The target is a blue (type 1) copper domain-containing protein from Ginsengibacter hankyongi. The site in question is a patch formed mostly by its loops, and the binder is a helical miniprotein of 90 residues.

Target sequence: MFVSFSCSKSGNTPANNGTGGTGVTPGTVSIANMAFGPSSLTVKVGTTVTWKNNDGYAHTVTSDDGTSFNSGNIGGGASYSYVTKTAGTFAYHCNIHSGMTATLVVTQ

Starting binder: QSLAELEALLARFAQVDLELLIEDEKDFDNFLNALRALVRKIRAAGYARSSRVRRDIRRMKRKLRRALRRNRGRPRIQRRIREMLRFLSQ

Predicted structure:
């Protein structure tokens, strides 16, 4: 049980790091095998969300609305962080790989 | 890995916008290396004759040939593309 990612008793459940991978810390999205893991992440306003690119080649994190967030190229092994500002549901995608999509849900 | 899982991953490779990716040679190299590893896995599993696999390999080859035409001033990129085209044609 010591692989407790948030032993601080914050209450967040670590996501499993399976195919496509999810981060084990709250507010983390893994990019692996041209997929976002989890494909839907729910956080509160003010949370820093971090995408870690575990593929060796670039991806982007681009909100579908065109304005909320846009990482530009996240090179292999690099990360991108965004501090959530507004409650809502934000679909997003990778510009480089069509069909690579996910959702960020921000609650009050 | 199942046939369906390997087909899905190959389809994601075939959906790439190479013009965006090829701007960085390291990213392009790593993409091609990952594609090679995937195709080797598909071949070793006996799935090379899948119609979806063959279609997506043809799609990838068309994109690579286009990249050759559009990147004539980049000899290292051209060499990597030609090597990949030979590999995909095996």
């Amino acid at each position: 049980m010591f692989v407790s990612f948030s032993c601080s008793k914050s209450g967040n459940t670590p996501a499993n790091n399976g195919t496509g991978g999810t981060g084990v810390t709250p507010g983390t999205v893994s990019i692996a095998n041209m997929a976002f893991g989890p494909s839907s992440l729910t956080v509160k306003v003010g949370t820093t969300v971090t995408w870690k690119n575990n593929d060796g080649y670039a991806h982007t994190v681009t909100s579908d609305d065109g304005t909320s967030f846009n990482s530009g190229n996240i090179g292999g092994g690099a990360s991108y962080s965004y501090v959530t500002k507004t409650a809502g549901t934000f679909a997003y995608h990778c510009n480089i790989h069509s069909g690579m999509t996910a959702t960020l849900v921000v609650t009050q | 890995q199942s046939l369906a899982e390997l087909e899905a991953l190959l389809a994601r490779f075939a959906q790439v916008d190479l013009e965006l990716l090829i701007e960085d040679e390291k990213d392009f190299d790593n993409f091609l290396n990952a594609l090679r590893a995937l195709v080797r896995k598909i071949r070793a599993a006996g799935y090379a004759r899948s119609s979806r696999v063959r279609r997506d390999i043809r799609r990838m080859k068309r994109k690579l040939r286009r990249a050759l035409r559009r990147n004539r001033g980049r000899p290292r990129i051209q060499r990597r593309i030609r090597e990949m085209l030979r590999f995909l044609s095996q």

At the start, the binder's first helix lies against the target's N33 and M34. The following loop and second helix meet the target's N95, I96 and H97, while the third helix covers its G56, Y57 and A58. Every structure and every effect on binding here is a computational prediction, not a measurement. Each variant is made from and compared with the working design, the best one so far.

What do two conservative substitutions in the first helix, L9I+R12K, do?

Result: Computed binding goes down, and the starting design stays. I9 loses the leucine's contact with the target's N33. K12 still rests on the target's M34 but lacks the arginine's hydrogen bond to the N33 backbone.

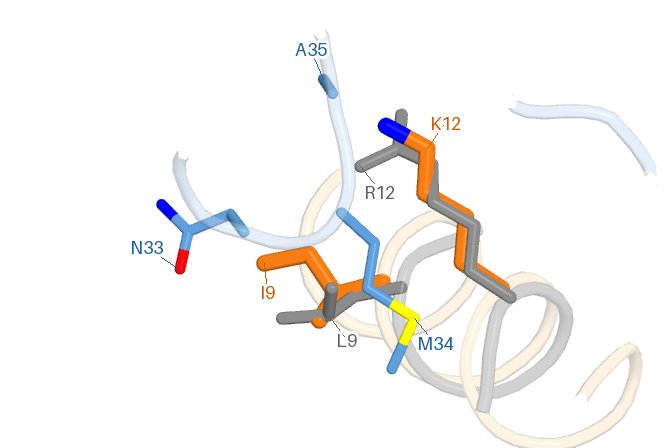
L9I+R12K beside target N33, M34 and A35, with old side chains gray, new ones orange and target residues blue. Here and below, any dashes link polar atoms that lie close in one sampled model; the text counts only contacts that most of the models share.

How does R12H+V16T+A34M fare, spanning the first helix, the loop and the third helix?

Result: It is a far poorer predicted binder, with no reliable placement on the target. Histidine may not reach the target's N33 backbone, threonine adds polarity where valine met its H97, and methionine may crowd its Y57.

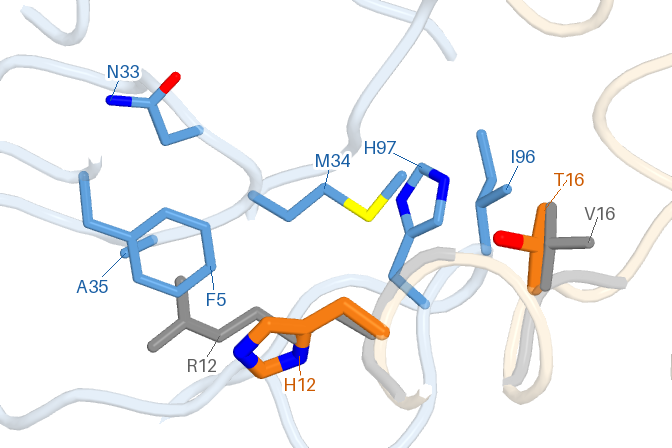
R12H+V16T with target F5, N33, M34, A35, I96 and H97.

Suppose the lysine comes with an aromatic loop residue, as R12K+D17F?

Result: Computed binding goes up, and this becomes the working design. F17 keeps the main-chain hydrogen bond with the target's I96 and lies against both I96 and S98, while K12 bonds to the backbone of the target's M34. The binder's F13 and A34 gain contact with the target's Y57 as D27 loses it. A ring plausibly suits a nonpolar isoleucine better than a carboxylate does, though neither substitution is tested alone.

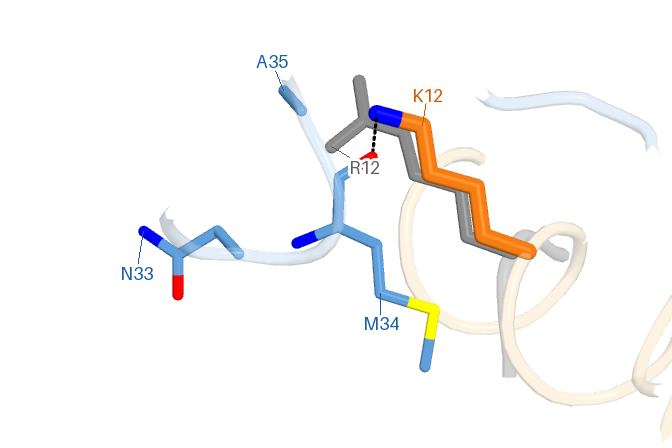
R12K next to target N33, M34 and A35.

What follows from F17T+A34L?

Result: Computed binding drops sharply, and no dependable pose emerges. Threonine removes the ring that covered the target's I96 and S98, and leucine may be too bulky beside its Y57.

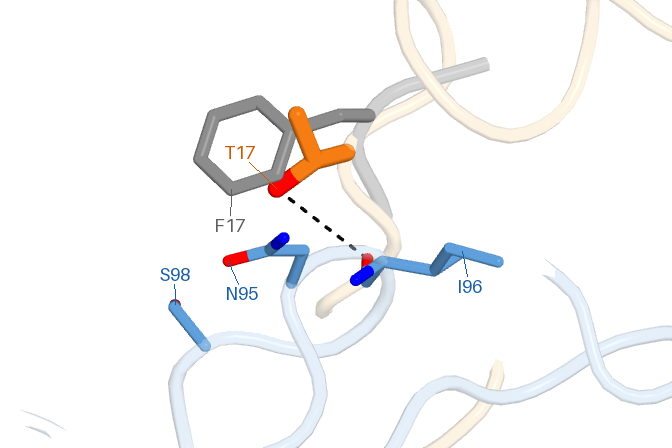
F17T with target N95, I96 and S98.

And Q1N+L9K+A34L?

Result: This is a much poorer predicted binder. Position 1 stays off the interface, and K9 gives up the target's N33. L34 still meets the target's Y57, but the binder's F13 no longer does, and K12 loses its hydrogen bond. The larger leucine may disturb the neighboring packing.

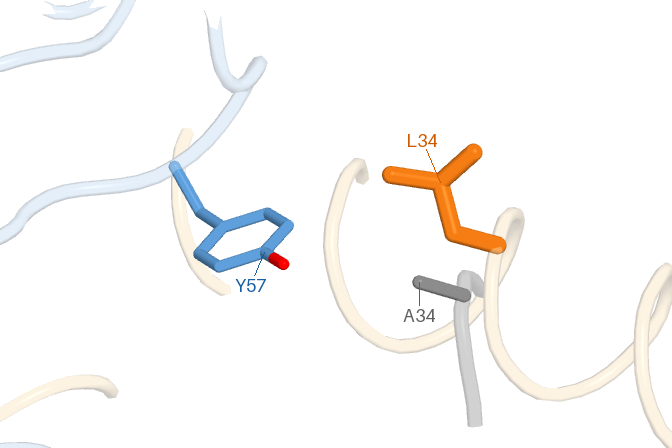
A34L beside target Y57.

Do the larger side chains of K12R+F17W change anything?

Result: Computed binding falls. R12 touches the target's M34 without bonding to its backbone. W17 holds the target's I96 but not S98, and the binder's F13 and A34 leave the target's Y57. Here extra size brings no extra coverage.

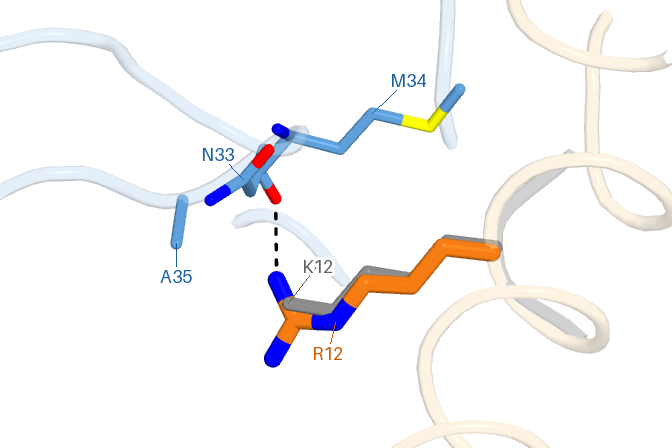
K12R with target N33, M34 and A35.

What if two phenylalanines become aliphatic, in F17M+F31V?

Result: The variant is a far poorer predicted binder and cannot be placed with confidence. F17 covered the target's I96 and S98, and F31, in the third helix, bridged its M34 and Y57. Both replacements are hydrophobic, suggesting that shape and size also matter.

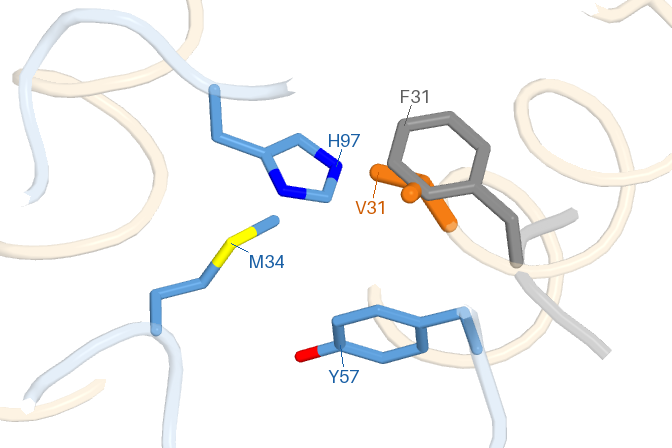
F31V with target M34, Y57 and H97.

How about new charges in the second and third helices, L20K+N30D?

Result: This is a better predicted binder, and both substitutions are carried forward. K20 still leans on the target's I96, as lysine's long hydrocarbon stem allows. D30 stays against the target's Y57 but gives up a hydrogen bond to its G56 backbone. The binder's L21 leaves the target's A58, and F31 leaves the target's M34. A new hydrogen bond from the binder's D27 to the target's N73 may offset these losses.

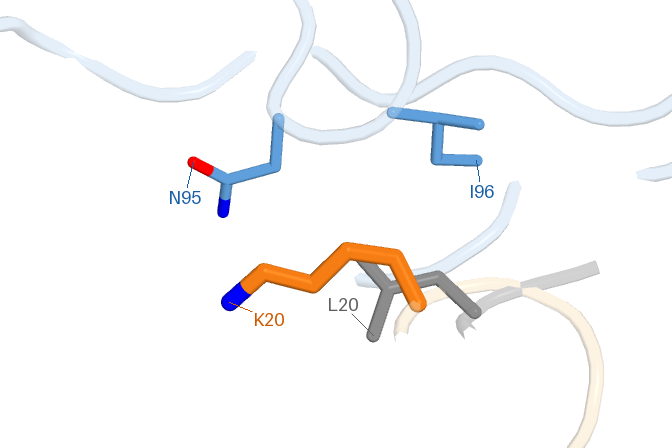
L20K beside target N95 and I96.

Where does K12R+F17N take this working design?

Result: Computed binding goes down steeply. Arginine matches the lysine's current contacts, bonding to the backbone of the target's N33 and touching M34. N17 keeps the main-chain bond to the target's I96 but loses S98, so the missing ring is the likelier cause.

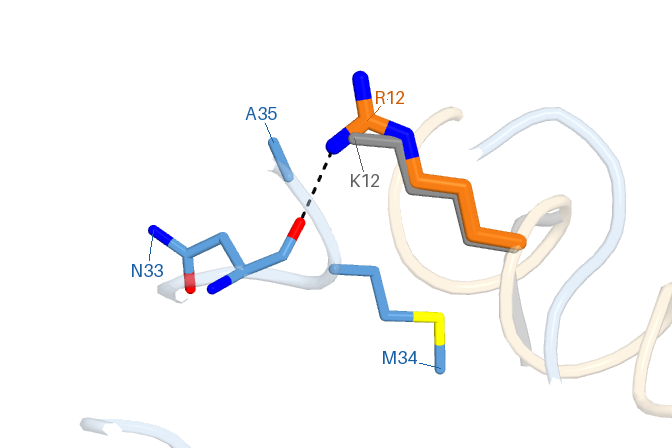
K12R near target N33, M34 and A35.

What comes of L9S+D27L?

Result: Computed binding is about unchanged, and the working design stays. S9 lets go of the target's N33, and L27 trades the hydrogen bond to its N73 for simple packing. New hydrogen bonds between the binder's Q15 and the target's S98 may compensate.

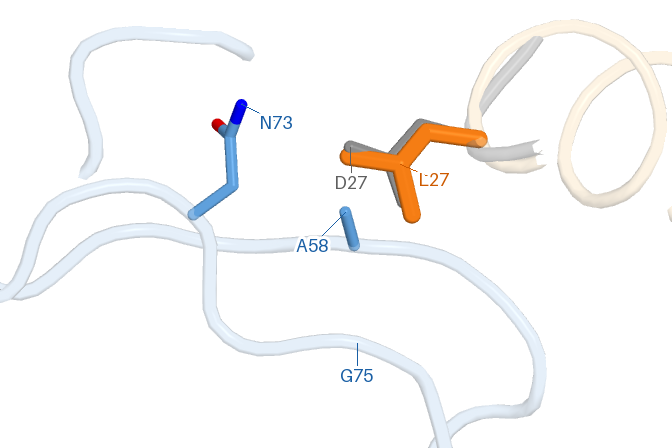
D27L with target A58, N73 and G75.

How does K12Y+D30T compare?

Result: It is a much poorer predicted binder. Y12 spreads over the target's M34, G99 and M100 but makes no bond to the N33 backbone, and T30 only grazes the target's G56 and Y57. The added contacts apparently cannot replace those lost.

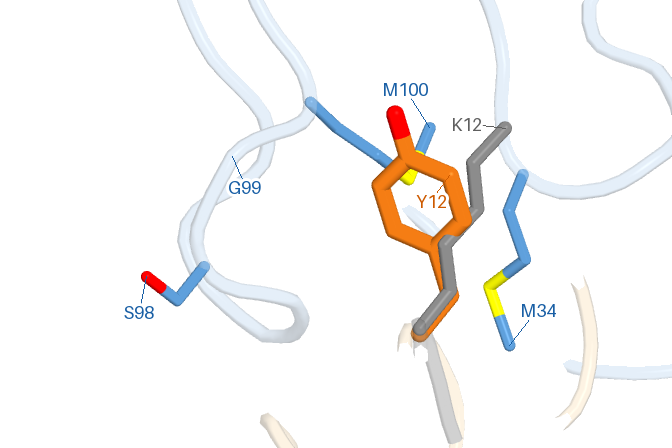
K12Y with target M34, S98, G99 and M100, the old binder laid onto the new pose.

What about a charge reversal and a leucine isomer, K12E+L21I?

Result: Computed binding falls a long way, leaving no trustworthy pose. Unlike lysine, glutamate cannot donate a side-chain hydrogen bond to the target's N33 backbone. Isoleucine also alters the shape at position 21, which by now rests on the target's I96.

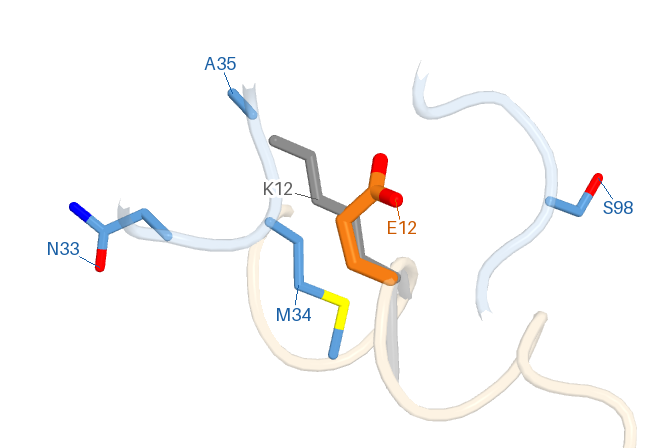
K12E with target N33, M34, A35 and S98, the variant laid onto the earlier design's pose.

What happens with K20H+F31G?

Result: A far poorer predicted binder emerges, its position on the target uncertain. Histidine replaces the flexible stem lying on the target's I96. Glycine removes the ring against the target's Y57 and may loosen the third helix.

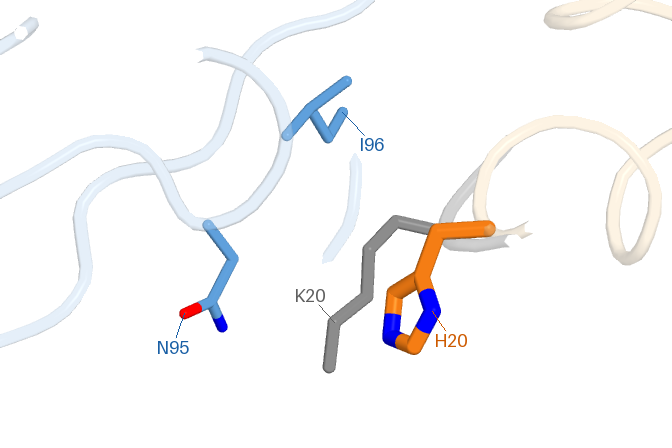
K20H with target N95 and I96, the variant laid onto the earlier design's pose.

And with L9F+K12E+D30F?

Result: Computed binding goes far down, again without a credible pose. Glutamate at 12 is a recurring suspect, but the new rings, at positions that faced the target's N33 and Y57, could also contribute.

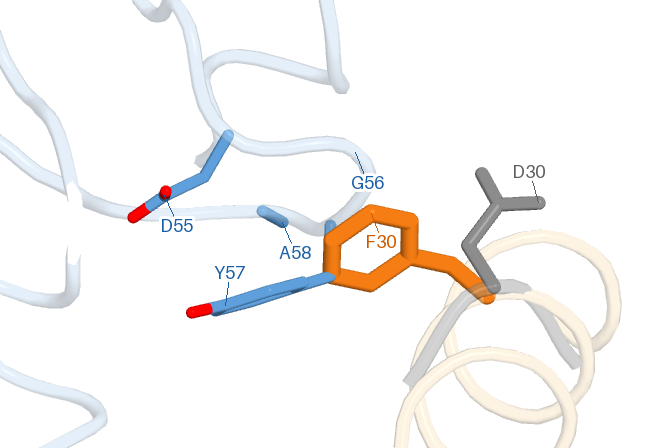
D30F with target D55, G56, Y57 and A58, the variant laid onto the earlier design's pose.

Which way does V16A+K20I+A34S move things?

Result: Computed binding goes down. The smaller A16 only brushes the target's H97, where valine sat firmly, which may explain the loss. I20 keeps the target's I96 and adds N95, while S34 still meets its Y57.

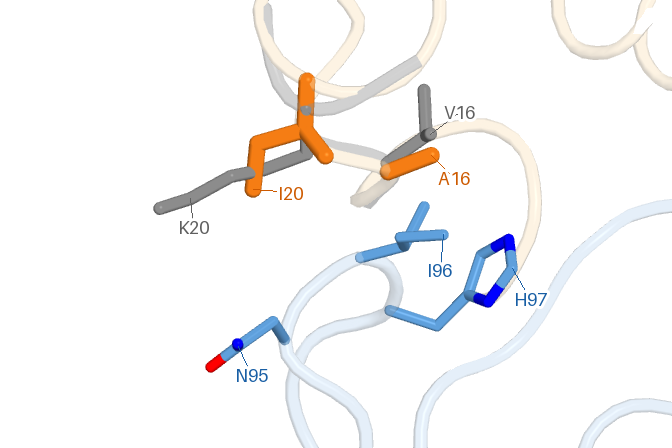
V16A+K20I beside target N95, I96 and H97.

What is the effect of F13Y+D30E+A34R?

Result: The variant is a far poorer predicted binder. It does gain hydrogen bonds, including one from Y13 to the target's Y57. However, E30 shifts from that tyrosine to the target's G56, and the binder's D27 loses its bond to the target's N73. Arginine may also fit badly where alanine sat against Y57.

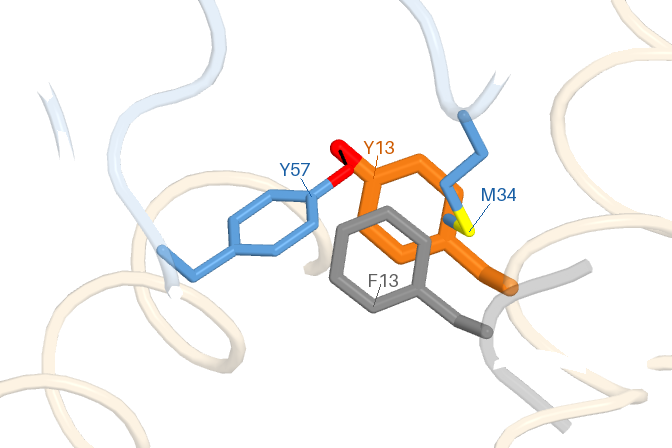
F13Y with target M34 and Y57.

What does Q15H+R36Q+K41R do, in the first and third helices?

Result: Computed binding goes up, making this the working design. Q15 only skimmed the target's I96, H97 and S98, whereas H15 forms a main-chain hydrogen bond with S98. Histidine may help position the backbone, but positions 36 and 41, though they make no lasting target contact, could act indirectly.

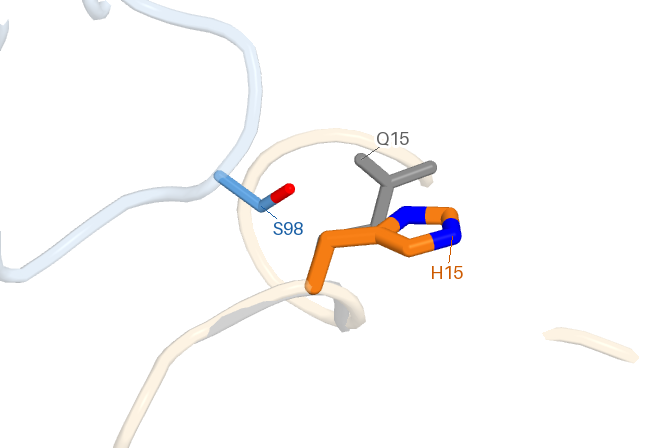
Q15H beside target S98.

How does L9G+V16I+D30E turn out?

Result: It is a much poorer predicted binder and is set aside. I16 adds contact with the target's I96, and E30 with its G56. Yet G9 leaves the target's N33 and may weaken the first helix, and the binder's D27 loses its bond to the target's N73, as in the other variant containing E30.

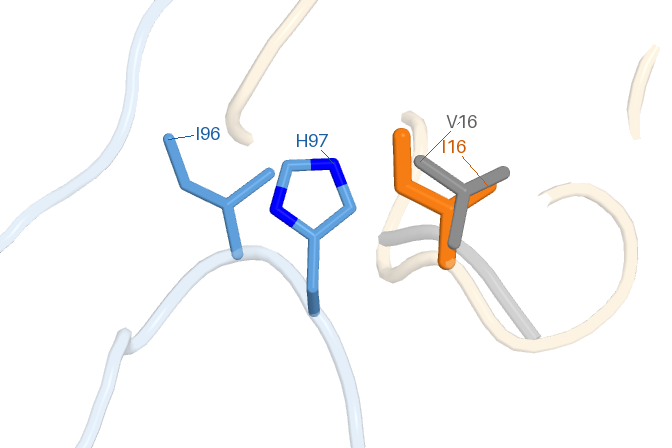
V16I with target I96 and H97, the old binder laid onto the new pose.

The best design overall carries R12K+Q15H+D17F+L20K+N30D+R36Q+K41R and is a far better predicted binder than the start, with a confidently modelled interface.

Final sequence: QSLAELEALLAKFAHVFLEKLIEDEKDFDDFLNALQALVRRIRAAGYARSSRVRRDIRRMKRKLRRALRRNRGRPRIQRRIREMLRFLSQ

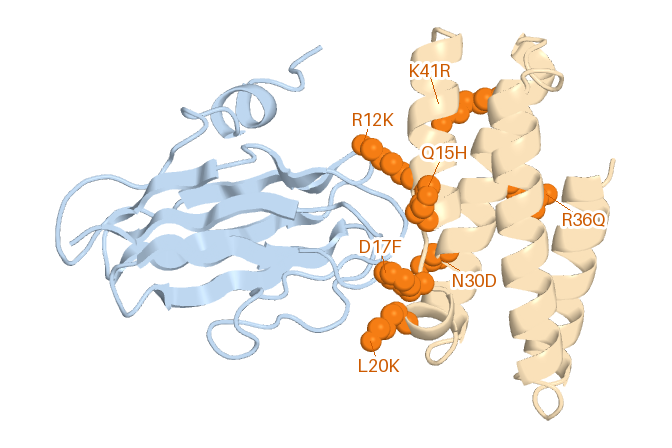
The whole final complex, target pale blue and binder pale orange, with side chains that differ from the start as orange spheres.

So what does this target want? Along its I96 to S98 loop, the predictions favor main-chain hydrogen bonds from binder positions 15 and 17, with histidine at 15, phenylalanine at 17 and packing from V16, K20 and L21. At the target's N33 and M34, they favor a hydrogen bond donor at binder position 12, lysine in the best design. Around the target's Y57, they favor the binder's F13 and F31 rings, a small A34 and a short, acidic D30. The binder's L9 and D27 appear more negotiable, since they can be replaced together with little predicted change.

The predictions argue against losing the phenylalanine at 17 or 31, placing glutamate or a ring at 12, lengthening 30 to glutamate, or enlarging 34. Because substitutions always come in groups here, each of these preferences remains an inference.